Side-chain swaps in a minibinder against a VRR-NUC domain protein

This site on a VRR-NUC domain protein asks a binder to satisfy several kinds of chemistry at once. Acidic side chains and lysines lie beside aromatic and aliphatic surface, and a strand offers backbone groups for hydrogen bonding. Covering the nonpolar parts risks stripping water from the polar ones, which then need new partners.

Target sequence: MRKNELPVASESVEQICLFRWAAYEEGKYPELALMHHIPNGGKRNITTAKRLKLEGVKSGVPDISLPVARNGFHGLYIELKKKKGNGTTKNQDCWLKSLNAQGYYAIVCKGWEEASKEILDYLGEGEMI

Starting minibinder, 89 residues: MAERLVRVLREILRAAESVESEEQYFLVLRAFRRAARMGVRLALAGEKEAGYRIFEILQDALIKIAKARNYEEGKRILIEALEEALREA

Folding the sequences together gives this model.
């Protein structure tokens, strides 16, 4: 049987779900208004890809940034992956390690539900305003 | 603070060794991530080398866990990292 050929929710779908969740939760956690997507790839013709690179788009950077300081961290970065599939690339690993070394909390989450729990854990631990 | 983090690491290790389901695994994983963040707090409280070393060990394991095919593989990675972190503490 070819059951595994049925679609698993894409990273894009997971990201859309995460931001929909965040918009709903802004009433309770206003800090979520600062959460944003960092573009880092996609299908493009060569001319567009060259222009975006010159403008500073970088592959491997985590998809999600929450620039809210907590518990000694300068902010939170999340590499958001599908629930089932390959893990991070070497380039993504290097970004995560570099961000951690610079005082950011940089993590990988599989699916928007995991990410939402980690975001709330991050926001709740500091009680910083 | 160092003594508290060591106790937390030991508690997580015992919990990881007892994981028999994906649900239990994800609870342990959240605690593991919290312990990694405690490493930074330890470093900022004055135990700089030990705190950042623990954070590095646990965060490196989390990158490997992102590649794990199932929770049993993830469990093994958690246990190995916790044992290493406890040796460095």
């Amino acid at each position: 049987m070819r059951k595994n050929e049925l679609p698993v929710a894409s990273e894009s779908v997971e990201q859309i779900c995460l931001f929909r969740w965040a918009a709903y939760e802004e009433g309770k956690y206003p800090e979520l208004a600062l959460m944003h997507h960092i573009p880092n790839g996609g299908k493009r013709n060569i001319t567009t890809a060259k222009r975006l690179k010159l403008e500073g788009v970088k592959s491997g950077v985590p998809d999600i940034s929450l620039p809210v300081a907590r518990n000694g961290f300068h902010g939170l970065y999340i590499e958001l992956k599908k629930k089932k599939g390959n893990g991070t690339t070497k380039n993504q690993d290097c970004w995560l390690k570099s961000l951690n070394a610079q005082g950011y909390y940089a993590i990988v989450c599989k699916g928007w539900e995991e990410a939402s729990k980690e975001i709330l854990d991050y926001l709740g631990e500091g009680e910083m305003i | 603070m160092a003594e508290r983090l060591v106790r937390v690491l030991r508690e997580i290790l015992r919990a990881a060794e007892s994981v028999e389901s994906e649900e239990q695994y994800f609870l342990v994983l959240r605690a593991f991530r919290r312990a990694a963040r405690m490493g930074v707090r330890l470093a900022l409280a004055g135990e700089k080398e030990a705190g950042y070393r623990i954070f590095e060990i646990l965060q490196d394991a989390l990158i490997k866990i992102a590649k794990a095919r199932n929770y049993e593989e993830g469990k093994r990675i958690l246990i190995e990292a916790l044992e290493e972190a406890l040796r460095e503490a």

All structures and binding outcomes here are computed predictions, with no measurements behind them.

The binder meets the target with its second and third helices. Each round makes one swap in the incumbent, the best design so far, and is judged against it.

Round 1 makes R34H in helix 2, and the variant ranks far lower. Binder Arg34 only grazes target Glu125, yet with histidine the complex cannot be modelled reliably. Losing positive charge near an acidic surface may matter, but so slight a contact does not explain the size of the drop.

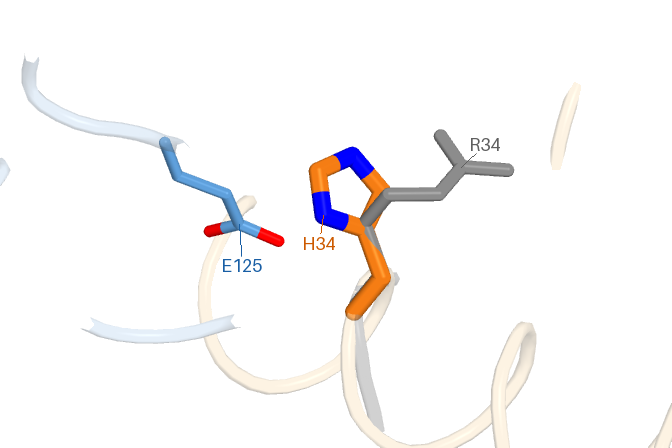
R34H overlaid on the incumbent's pose near target Glu125, with the old side chain gray, the new one orange and target residues blue. Only one of the repeated predictions is pictured each time, with dashes for its possible hydrogen bonds; a bond that most other predictions lack is treated as absent in the text.

In round 2, V40H in helix 2 is predicted to impair binding severely. Binder Val40 rests against the ring of target Phe73, while the histidine variant finds no dependable placement. A small nonpolar side chain suits an aromatic surface, and the imidazole is probably too large or too polar to substitute.

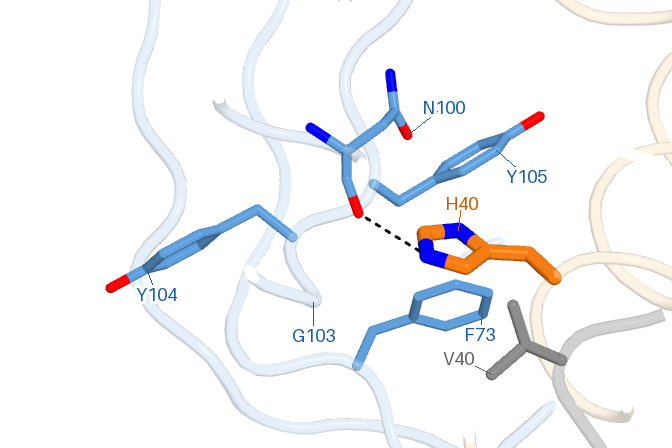
V40H with target Phe73, Asn100, Tyr104 and Tyr105.

Round 3 tries R33E, also in helix 2, which comes out far behind in the prediction. Binder Arg33 forms salt bridges with target Glu114 and Glu118, lies along the latter, and hydrogen bonds to the backbone of target Val108. The variant has no well-defined bound arrangement. Glutamate would presumably repel those acids, and it cannot donate the hydrogen bond.

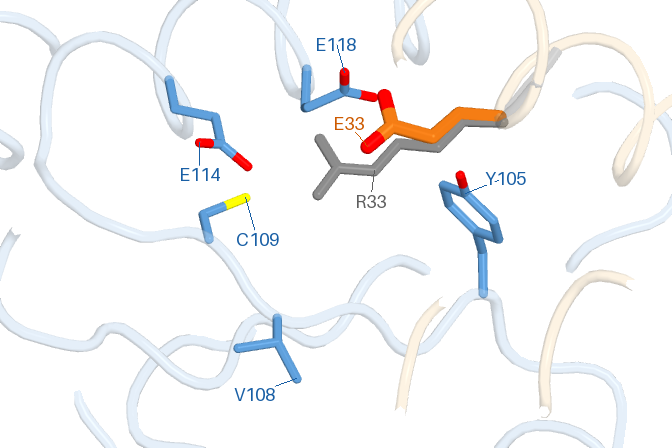
R33E laid onto the incumbent's pose, with target Val108, Glu114 and Glu118.

Round 4 moves to helix 3 with I63T, and the design ranks much lower. Binder Ile63 nestles against target Asp93, Leu96 and Lys97; the threonine model is too uncertain to assign contacts. Threonine keeps the branched shape but is shorter and carries a hydroxyl, suggesting that nonpolar bulk matters against this target helix.

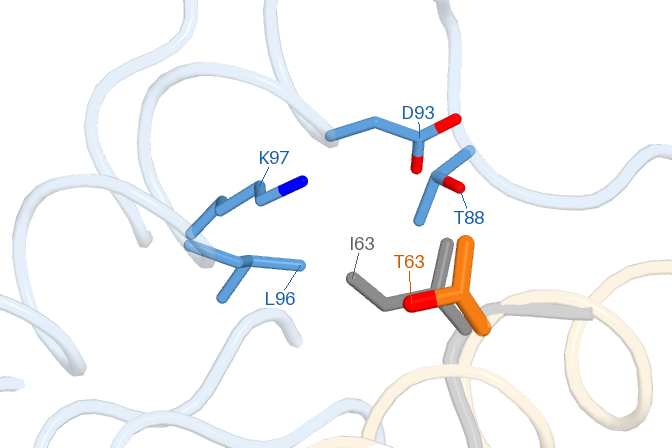
I63T beside target Asp93, Leu96 and Lys97.

A66L, the helix 3 swap of round 5, is predicted to be strongly deleterious. Binder Ala66 touches target Val108 while its backbone hydrogen bonds to target Lys110. With leucine, no trustworthy complex emerges. Where the main chain comes this close to the target, there is likely little room beyond a methyl group.

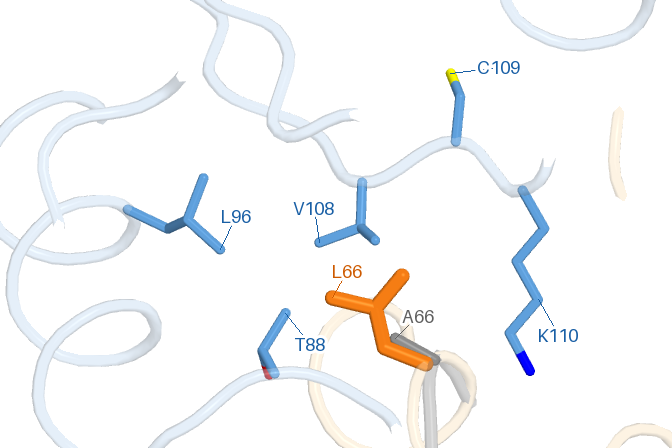
A66L superimposed on the incumbent's pose, with target Leu96, Val108 and Lys110.

Round 6 tests A66M at the same position, and it ranks far lower. The binder's placement is again unresolved, so alanine's contacts with target Val108 and Lys110 cannot be followed into the variant. Methionine is more flexible than leucine, so their shared result points to size as the likely problem.

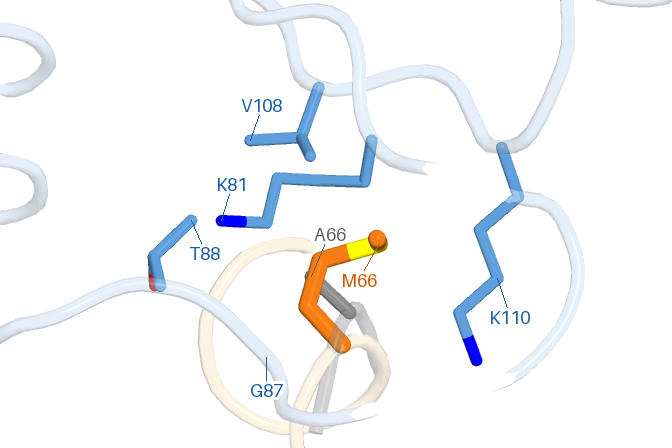
A66M with target Thr88, Val108 and Lys110.

With I63K in round 7, the design comes out well behind in the prediction, by a large margin. Lysine might in principle pair with target Asp93, but no credible arrangement replaces the packing of binder Ile63. A charge beside target Leu96 and Lys97 is plausibly costly, and the threonine result likewise argues against polarity here.

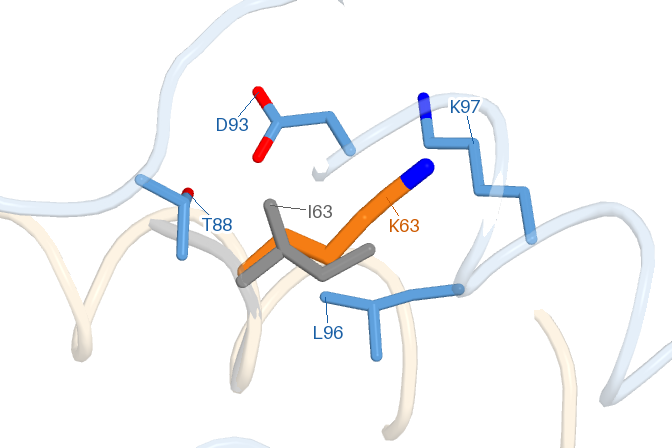
I63K placed on the incumbent's pose, with target Asp93, Leu96 and Lys97.

Round 8 introduces L44M in helix 2, which is predicted to impair binding greatly. Binder Leu44 has only a glancing contact with target Gly72, and the methionine variant cannot be positioned with confidence. The swap is chemically mild, and the contacts leave the result unexplained.

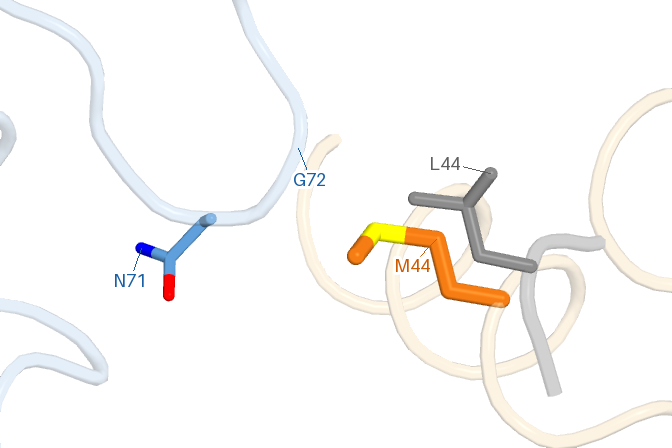
L44M near target Asn71 and Gly72.

In round 9, K67Y at the end of helix 3 ranks lower. Binder Lys67 hydrogen bonds to the side chain and backbone of target Thr88 and forms a salt bridge with target Asp93. Tyrosine keeps the backbone bond, leans on target Gly87 and Thr88, and hydrogen bonds to Asp93. The added packing apparently does not repay the loss of the charge pair and the bond to the threonine side chain. The starting design remains the incumbent.

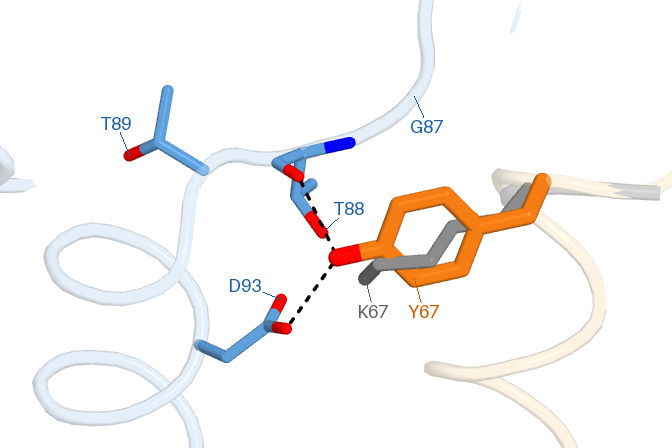
K67Y with target Gly87, Thr88 and Asp93.

Round 10 makes L29K in helix 2, and the swap is predicted to improve binding. Binder Leu29 has no lasting contact with the target, whereas Lys29 forms a salt bridge with target Glu114, already a partner of binder Arg33. Elsewhere, binder Phe55 gains contact with target Tyr105. The benefit probably comes from extending the binder's positive face along the acidic patch. This variant becomes the incumbent.

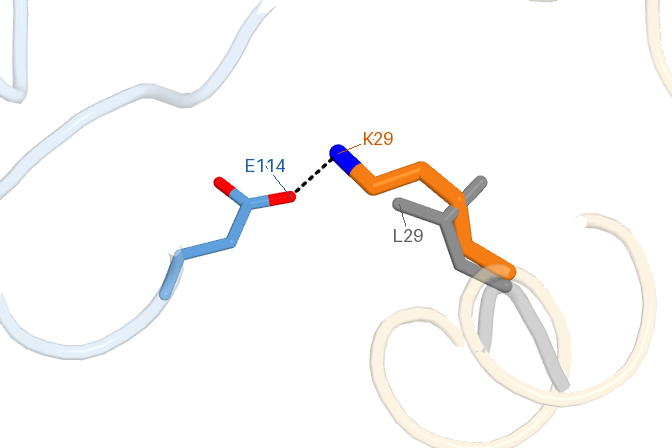
L29K and target Glu114.

R30K, next door in helix 2, ranks far below the new incumbent in round 11. Binder Arg30 makes a salt bridge with target Asp121, but Lys30 holds no steady partner, and binder Arg37 picks up a bridge to Asp121. Since the charge is unchanged, arginine's longer reach and broad guanidinium group seem to be what this position needs.

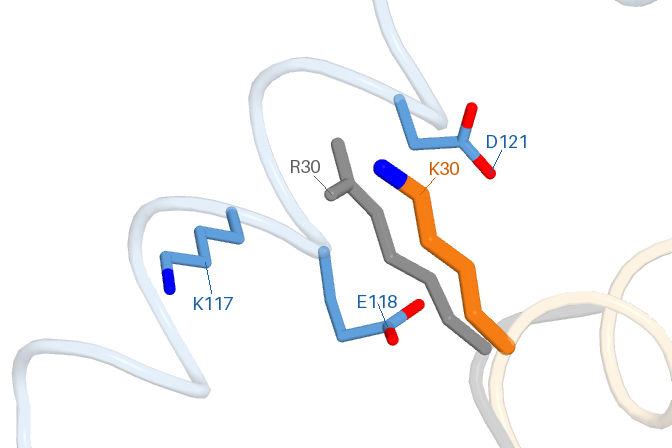
R30K with target Lys117, Glu118 and Asp121.

Round 12 puts Q59M into helix 3, and the swap is predicted to be highly deleterious. Binder Gln59 hydrogen bonds to target Asn100 and the backbone of target Ala106, while lying against Asn100 and Tyr105. The methionine variant yields no reliable complex. Methionine is similar in size but lacks the amide, so the lost hydrogen bonds are the likely cause.

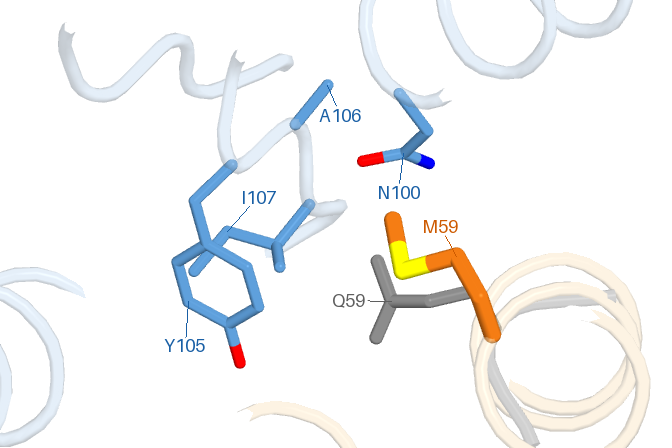
Q59M overlaid on the incumbent's pose, with target Asn100, Tyr105 and Ala106.

In round 13, I65A in helix 3 comes out ahead in the prediction. Binder Ile65 merely brushes target Lys110, and Ala65 makes no persistent target contact, so the contacts do not account for the gain. Alanine's greater preference for helices could contribute, though that is conjecture. The incumbent now carries both L29K and I65A.

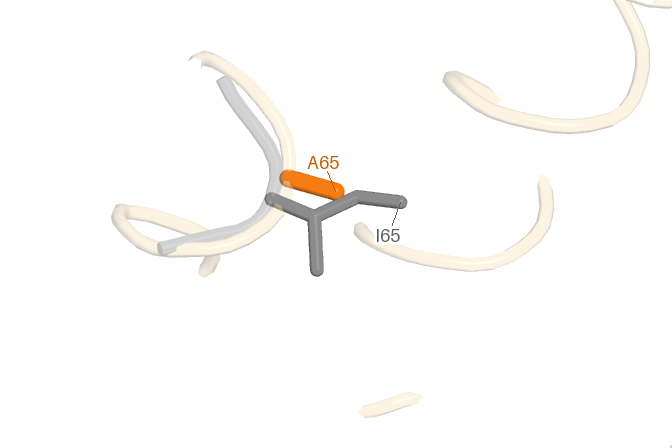
I65A, with no target residue close enough to be drawn.

Round 14 tries R41W in helix 2, and the variant ranks much lower. In the incumbent, binder Arg41 lies against target Asn71 and hydrogen bonds to the backbone of target Met128. Tryptophan bonds to the Asn71 backbone instead and touches target Asn71, Glu125 and Met128, while binder Gln59 loses its packing against target Asn100 and Tyr105. The ring's contacts appear to be a poor exchange for arginine's charge and its bond to Met128.

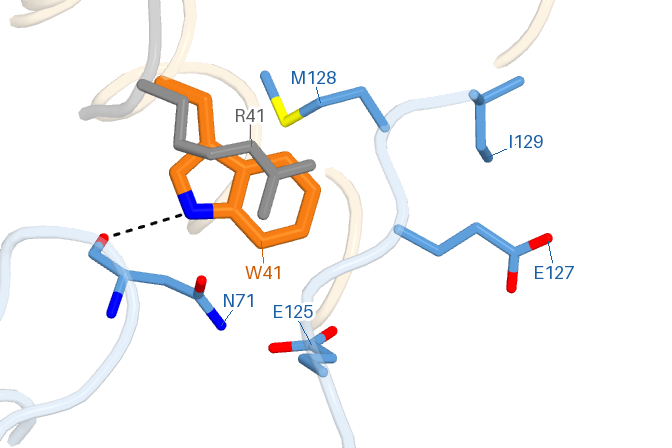
R41W among target Asn71, Glu125 and Met128.

R41F follows in round 15 and is predicted to impair binding sharply. Binder Phe41 sits against target Asn71, Met128 and Ile129, and binder Met1 also comes to touch Ile129, but the hydrogen bond to the Met128 backbone is gone. Both aromatic swaps add packing and still fall behind, which suggests that these target loops favor a flexible, positively charged donor.

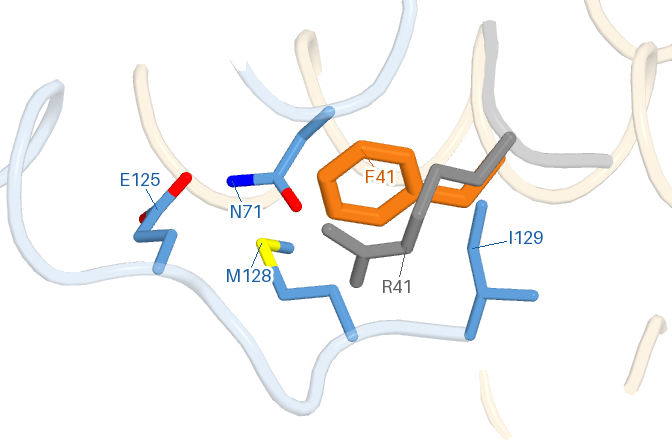
R41F among target Asn71, Met128 and Ile129.

Round 16 makes D60A in helix 3, which comes out far behind in the prediction. Binder Asp60 has only marginal contact with target Lys97, and alanine keeps no steady contact. Farther off, binder Arg37 loses its salt bridge to target Glu118, and binder Gln59 no longer rests on target Tyr105. The aspartate may help set the binder's orientation, since its direct contact is too slight to explain the loss.

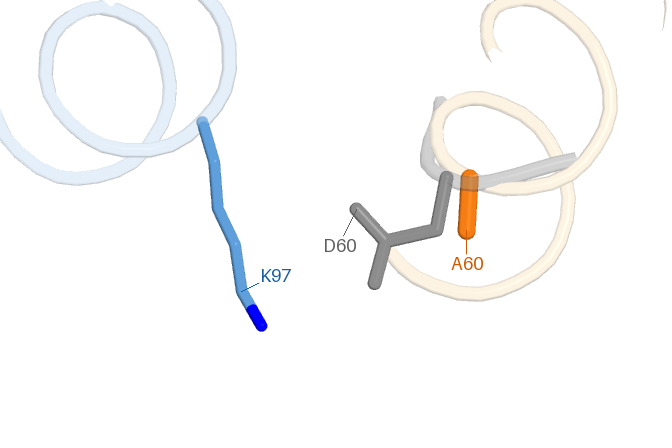
D60A beside target Lys97.

In round 17, I63L in helix 3 is predicted to be about neutral. Binder Leu63 retains isoleucine's contacts with target Asp93 and Lys97 but not with Leu96. Binder Arg30 gains contact with target Lys117, while binder Gln59 loses its packing against target Asn100 and Tyr105. Set beside threonine and lysine, leucine suggests that a sizeable nonpolar side chain matters more than its exact branching. The incumbent keeps Ile63.

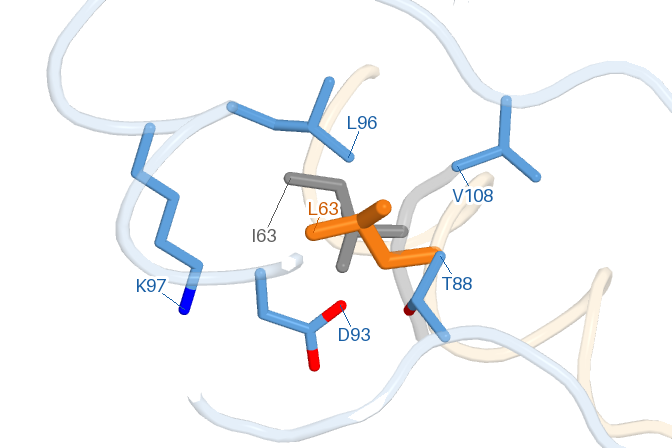
I63L with target Asp93, Leu96 and Lys97.

The best design overall carries L29K and I65A. It ranks far higher than the start, and its interface is modelled with confidence.

Final sequence: MAERLVRVLREILRAAESVESEEQYFLVKRAFRRAARMGVRLALAGEKEAGYRIFEILQDALIKAAKARNYEEGKRILIEALEEALREA

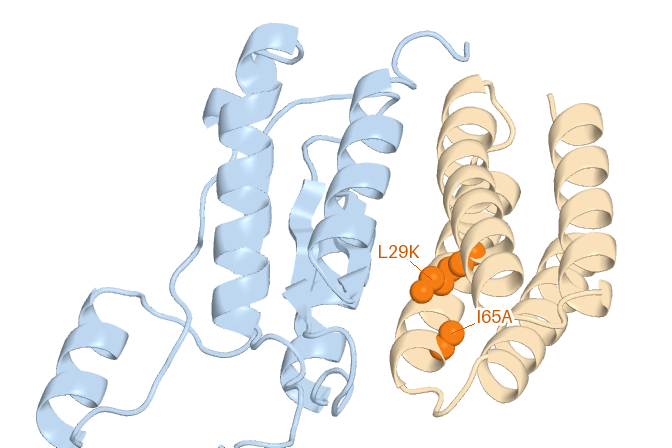
The whole final complex, with the target pale blue, the binder pale orange and the side chains that differ from the start as orange spheres.

The predictions favor a binder whose helix 2 presents positive charge to the target's acids: Lys29 to Glu114, Arg30 to Asp121, Arg33 to Glu114 and Glu118, and Arg37 to Glu118 and Glu125. They also favor hydrogen bonds to the target's backbone, from binder Arg33 to Val108, Arg41 to Met128 and the Gln59 amide to Ala106. At the end of helix 3, binder Lys67 supplies a charged donor for target Thr88 and Asp93.

The preferred nonpolar residues are matched to the available space: compact binder Val40 on target Phe73, isoleucine or leucine at binder position 63, and small binder Ala66 against target Val108. Binder Phe55 and Arg37 both cover target Phe73 and Tyr105, though neither is tested by a swap. At the margins, the predictions prefer binder Arg34, Leu44, Asp60 and Ala65 to the alternatives compared, for reasons the contacts leave open.

The binder changes to avoid, on these predictions, are charge reversal at 33, lysine for arginine at 30, histidine at 40, aromatic rings at 41 or 67, loss of the amide at 59, polar side chains at 63 and added bulk at 66.